How can a small protein grip a surface whose hydrophobic side chains lie among glycine-rich loops and charges of both signs? That is the problem posed by this site on a FeS cluster biogenesis domain-containing protein from Bacillaceae. Every structure and binding effect here comes from computer prediction, not measurement.

Target: MKLRITEEAKQQLEQIQDPERPLIRLFYDTEGCGCGVNGLPTIRLEKEERPTDRKVENEDYSVIIDDQQATFFKKDMKLDFMRGTFRLSSPDGILNPIIPIKDVKEGATV

Starting minibinder: GYRFKYELSEDNFEWLYEQLGRNFNIRFDGLRFRVRLVRENGSPYIVFIPLDPEDDEEAAREEAEEILELLIDVAEDR

Predicted starting complex, target first:
Amino acid sequence: MKLRITEEAKQQLEQIQDPERPLIRLFYDTEGCGCGVNGLPTIRLEKEERPTDRKVENEDYSVIIDDQQATFFKKDMKLDFMRGTFRLSSPDGILNPIIPIKDVKEGATV
Amino acid sequence: GYRFKYELSEDNFEWLYEQLGRNFNIRFDGLRFRVRLVRENGSPYIVFIPLDPEDDEEAAREEAEEILELLIDVAEDR
């Protein structure tokens, strides 16, 4: 499992960098209706790994994902930044077209 | 609850459908939406369905419209 982070996304991540949350977590947000499983792949900055996490390859950043959530992501992924928001994609399609900077900085909200 | 429906161009509808599928979720500015790509009488629409209770329909509409502009930018930036 590999995440490529484009130069534009790296520049933005450095602007929101938090020494207390040095990890990038990929996670699948499942808040929604009960009519089906349509989660929201996204990212956030995080303080520490958990025993259930696995590593996601990236040369510049420590990237993690919960082992049970990995099935909702792809083997090869790209994190890009354009028009003020992040985009998470794969060769098979877009996983999340719009990830606001605020969501990456603040993590999960109510 | 509320839902907000907007017409898309054929090109943007087909590309978004191919990349994101018929149903997907978006979280923007603290609000969550289920987004649906639907055809009605052959015409292509995108529908935003708020997933969080809101007292202010107009605020939710403004967020849906901002998301729409960003999705169109994603489609046209291909």

The minibinder is our first working design, and each mutant is compared with the working design of the moment.

## Mutant 1: V74I

What does one extra methylene do in V74I, on the binder's second helix?

Result: Predicted binding is stronger, and the swap is kept. Valine rests against target R87. Isoleucine holds that contact and also reaches target P97, probably filling the space better.

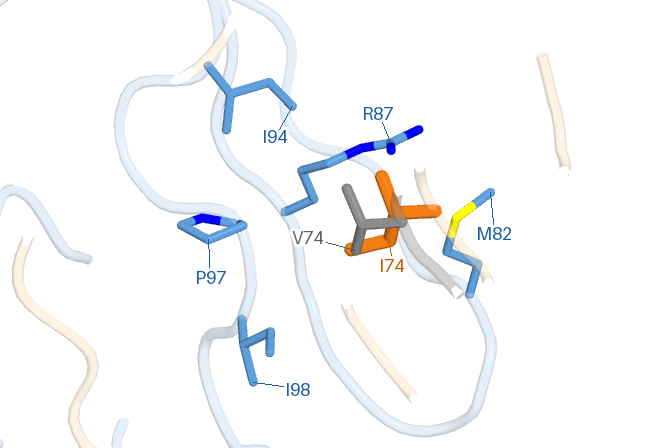
V74I near target R87 and P97, with the old side chain gray, the new one orange and target residues blue. Only one of the repeated predictions is pictured each time, with dashes for its possible hydrogen bonds; the text goes by what most predictions agree on, which may be fewer bonds.

## Mutant 2: R32L+L71Y

What if R32L+L71Y removes a charge from strand 3 and adds a ring to helix 2?

Result: The pair is predicted to be very harmful and is dropped. Binder R32 normally hydrogen-bonds to the target's G32 backbone, while L71 lies against target P97 and I98. The mutant cannot be placed reliably, so either swap could be responsible.

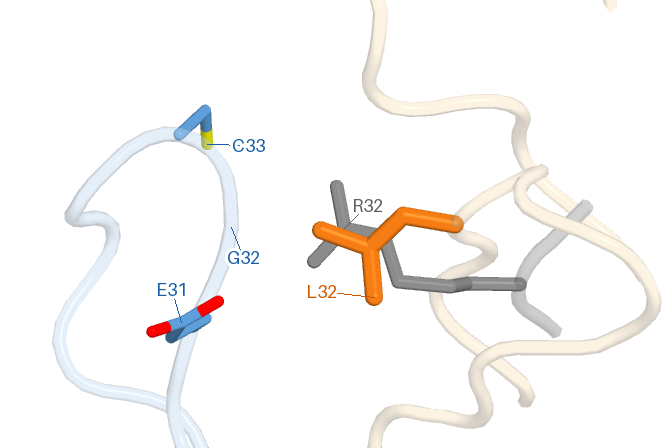
R32L beside target E31, G32 and C33.

## Mutant 3: L20R+L51N+I67P+L71I

How does the binder take L20R+L51N+I67P+L71I, spread over both helices and a loop?

Result: Predicted binding is far weaker, with no trustworthy docking, and the working design stands. Arginine puts a charge where L20 meets target I94 and P97, and proline may disrupt helix 2, but neither explanation is isolated.

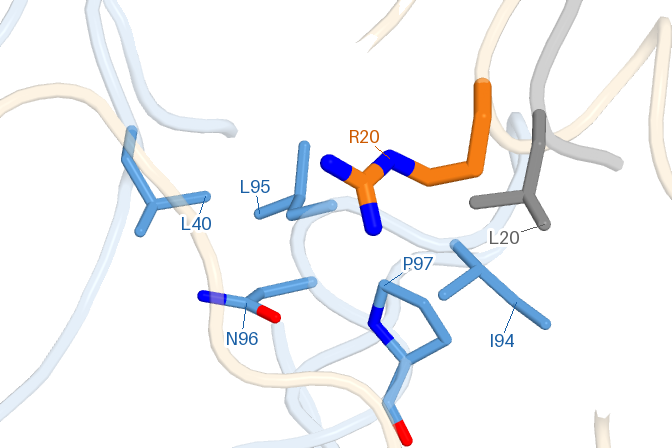
L20R, overlaid on the earlier pose, near target I94 and P97.

## Mutant 4: E18S+D73A

What happens when E18S+D73A takes an acid from each helix?

Result: The pair is predicted to be helpful and joins the working design. Binder position 18 has no lasting target contact either way. A73 still touches target R83, while the salt bridge to that arginine passes from binder D73 to D77. The new pairing may suit R83 better, though E18S could also contribute.

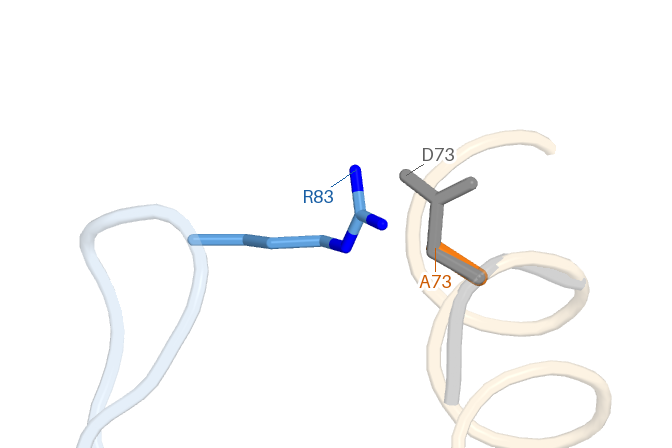
D73A beside target R83.

## Mutant 5: D77E

Does lengthening that helix 2 acid with D77E matter?

Result: Predicted binding is about the same, so D77 stays. Glutamate trades the bridge to target R83 for contact with M82, and binder R27 gains contacts with target L40, D103 and A108. Gains and losses may cancel.

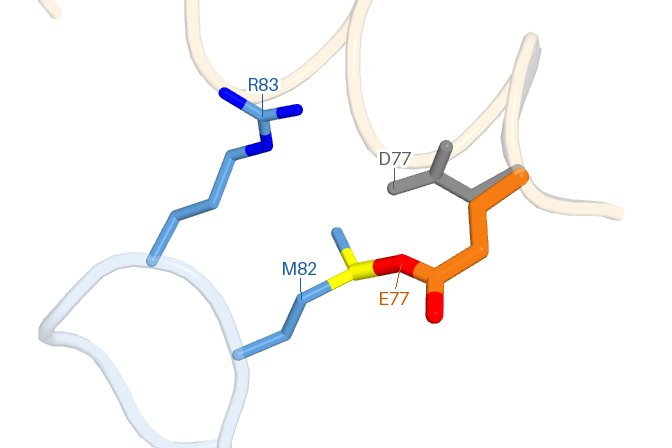
D77E near target M82 and R83.

## Mutant 6: L20S+S43R+P50L+A73D

What follows from L20S+S43R+P50L+A73D, which alters both helices and strand 4?

Result: The set is predicted to be very harmful and is discarded. Serine only grazes target I94 and loses P97, and binder R32 lets go of target G32. Binder positions 43 and 50 make no consistent contact, while D73 regains its bridge. Losing leucine's nonpolar bulk is a plausible cause.

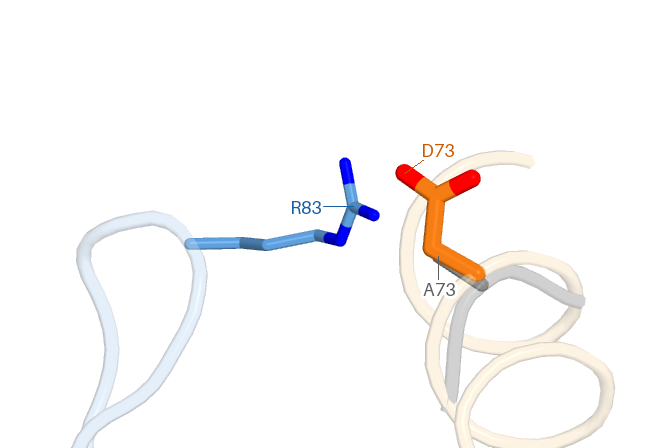
A73D beside target R83.

## Mutant 7: A73D+I74V

Suppose A73D+I74V returns helix 2 to its starting sequence: what then?

Result: Predicted binding is weaker, so A73 and I74 remain. The bridge from D73 to target R83 returns, but valine falls short of target P97, consistent with mutant 1.

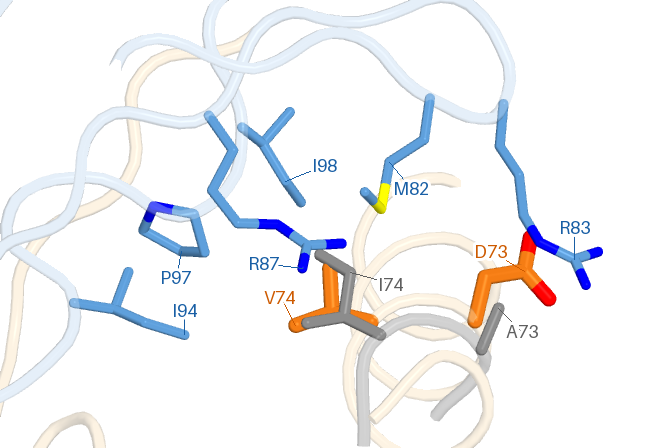
A73D+I74V near target R83, R87 and P97.

## Mutant 8: D77Y

How does an aromatic ring compare with an acid in D77Y, near the end of helix 2?

Result: The swap is predicted to be harmless but brings no gain and is not kept. Tyrosine gives up the bridge to target R83 and leans on M82, apparently another even trade.

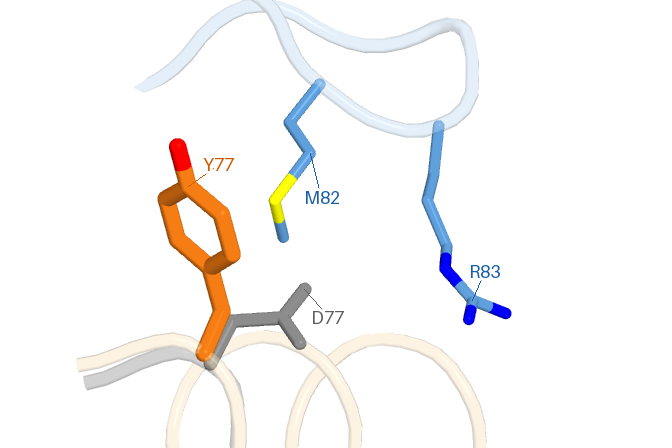
D77Y near target M82 and R83.

## Mutant 9: W15Y+R27K+D55V+D56P

What comes of W15Y+R27K+D55V+D56P, two conservative swaps and two loop changes?

Result: Predicted binding hardly moves, and the working design stays. On helix 1, Y15 loses tryptophan's contact with target I94. On strand 2, K27 loses the salt bridge to target D29 and only brushes that area. The loop residues remain uninvolved, and both lost contacts seem dispensable here.

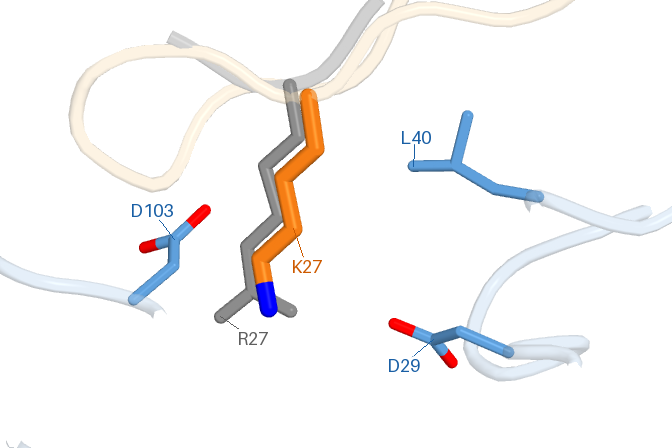
R27K near target D29, L40 and D103.

## Mutant 10: W15Y+L70M

And W15Y+L70M, which pairs that tyrosine with a more flexible side chain on helix 2?

Result: The pair is predicted to be harmless, without earning a place. The tryptophan's contact with target I94 disappears again, while methionine takes over leucine's contact with target I98, suggesting that either nonpolar chain serves.

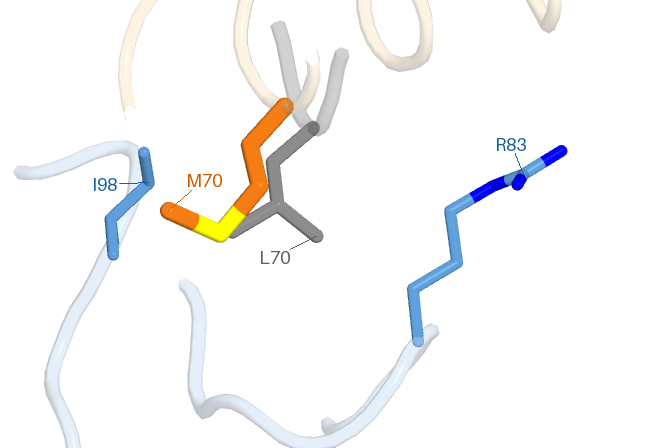
L70M near target R83 and I98.

## Mutant 11: I26Q

What does I26Q do by placing an amide on strand 2?

Result: Predicted binding is far weaker, and isoleucine stays. I26 sits against target P97, whereas the mutant finds no dependable pose. Proline's ring offers an amide no hydrogen bonds, so this lone swap suggests a need for hydrophobic contact, for the interface or the binder's own fold.

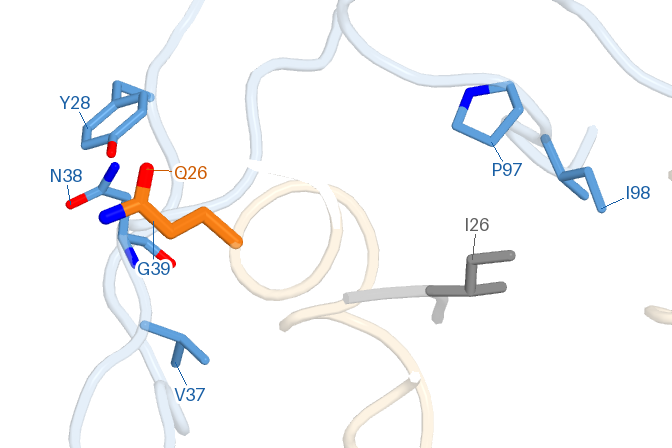
I26Q, overlaid on the earlier pose, near target N38, P97 and I98.

## Mutant 12: R27A+F28Q+R32A+L71T

What if R27A+F28Q+R32A+L71T shrinks side chains on strands 2 and 3 and helix 2?

Result: The combination is predicted to be very harmful and is set aside. The alanines lose the salt bridge to target D29 and the hydrogen bonds to the backbone of target E31 and G32. Binder Q28 shifts from target I98 to P100, and T71 loses P97 and scarcely reaches I98. Binder I26 picks up I98, evidently too little to offset these combined losses.

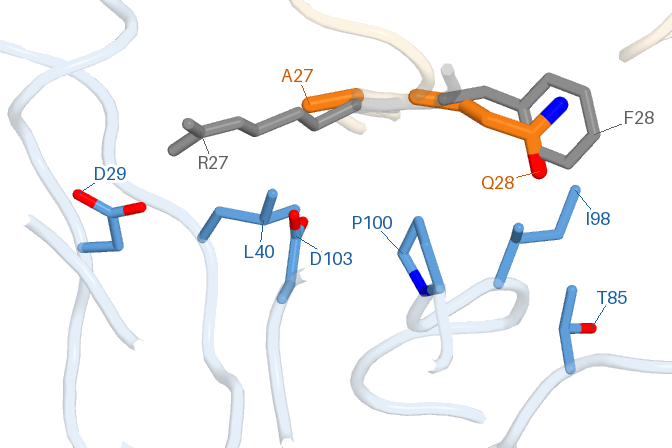
R27A+F28Q near target D29, I98 and P100.

## Mutant 13: Q19I+R32P

How does Q19I+R32P fare, on helix 1 and strand 3?

Result: Predicted binding is much weaker, with no credible complex, and neither swap is kept. Binder Q19 touches target I94 and shares a backbone hydrogen bond with it, which isoleucine could in principle retain. Proline removes arginine's bonds to the target loop and may distort the strand, but the two effects cannot be separated.

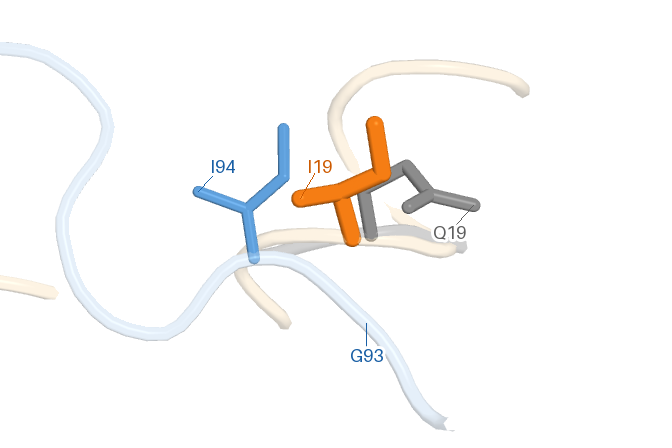
Q19I, overlaid on the earlier pose, beside target G93 and I94.

## Mutant 14: F28Y+D29G+D55V+D77E

What about F28Y+D29G+D55V+D77E, which adds a hydroxyl on strand 2, removes two binder loop acids and lengthens a helix acid?

Result: Predicted binding is stronger, and all four swaps are carried forward. Binder Y28 keeps the contact with target I98, and E77 both touches target M82 and bridges to R83. Binder R27 gains target D103 and A108, while R32 loses its hydrogen bond to target G32. Neither loop position makes steady contact, though shedding acids might ease repulsion from the target's own. D77E alone is neutral in mutant 5, and no single swap can claim the gain.

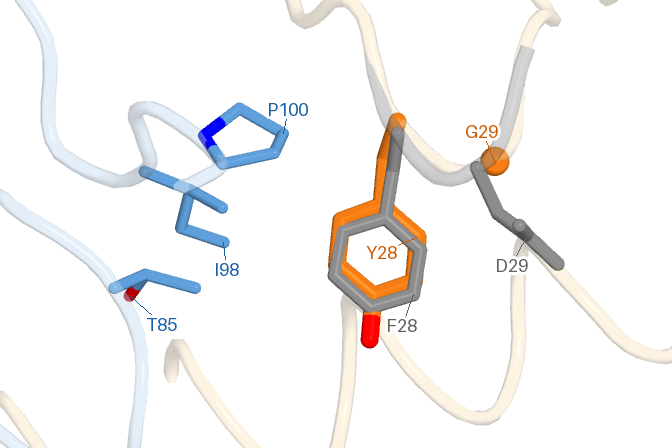
Binder F28Y+D29G with target T85, I98 and P100.

## Mutant 15: Q19F+L20V

What happens when Q19F+L20V redistributes bulk along helix 1?

Result: The pair is predicted to be very harmful and is dropped. Both original residues contact target I94, and L20 also reaches P97. Phenylalanine may crowd the site or valine may be too short, but with no reliable pose the contacts cannot tell us.

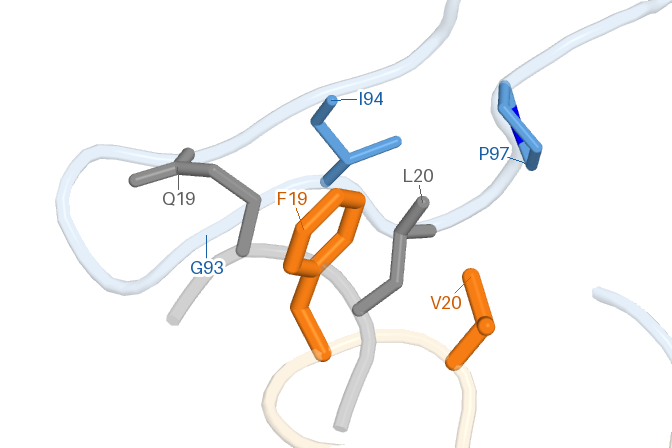
Q19F+L20V near target G93, I94 and P97.

## Mutant 16: R27K+D52N

Does R27K+D52N, changing a strand 2 base and neutralizing a loop acid, make a difference?

Result: Predicted binding is essentially unchanged, and the working design stands. Lysine leaves target D103 and A108 for salt bridges with target D29 and E31, and binder I26 gains target I98. Position 52 stays out of the interface. The target's acids seem to offer alternative partners.

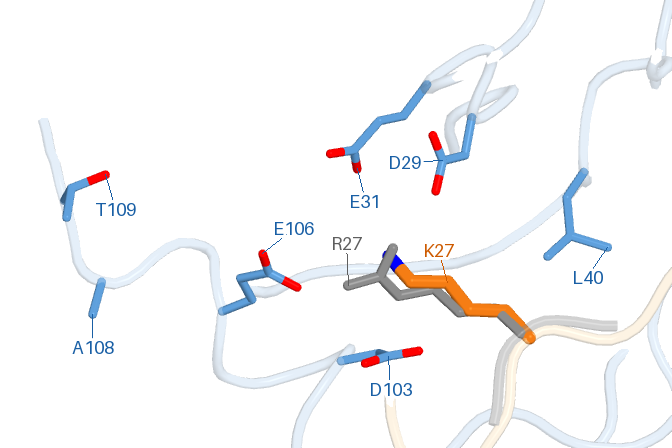
R27K near target D29, E31, D103 and A108.

## What this target wants

The best design overall is mutant 14, which carries E18S+F28Y+D29G+D55V+D73A+V74I+D77E and has far stronger predicted binding than the start.

Final sequence: GYRFKYELSEDNFEWLYSQLGRNFNIRYGGLRFRVRLVRENGSPYIVFIPLDPEVDEEAAREEAEEILELLIAIAEER

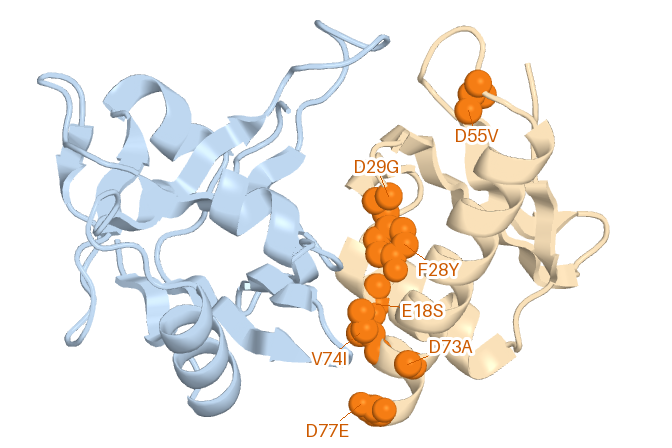
The final complex, with the target pale blue, the binder pale orange and side chains that differ from the start as orange spheres.

The predictions favor a hydrophobic cover over target I94, P97 and I98, built from binder L20, I26, L70, L71 and I74 and an aromatic ring at 28. Single swaps support isoleucine at 26 and 74, while the other positions are tested only in combination. Binder Q19 and N25 add hydrogen bonds to the target backbone.

Around this center, the predictions favor complementary charges: arginine or lysine at binder 27 and arginine at 32 facing the target's acids, and a small residue at 73 with an acid at 77 beside target R83. Binder positions 15, 70 and 77 allow some variety. The predictions argue against polar or smaller side chains in the hydrophobic center and, less certainly, against replacing R32 or putting proline into interface helices and strands.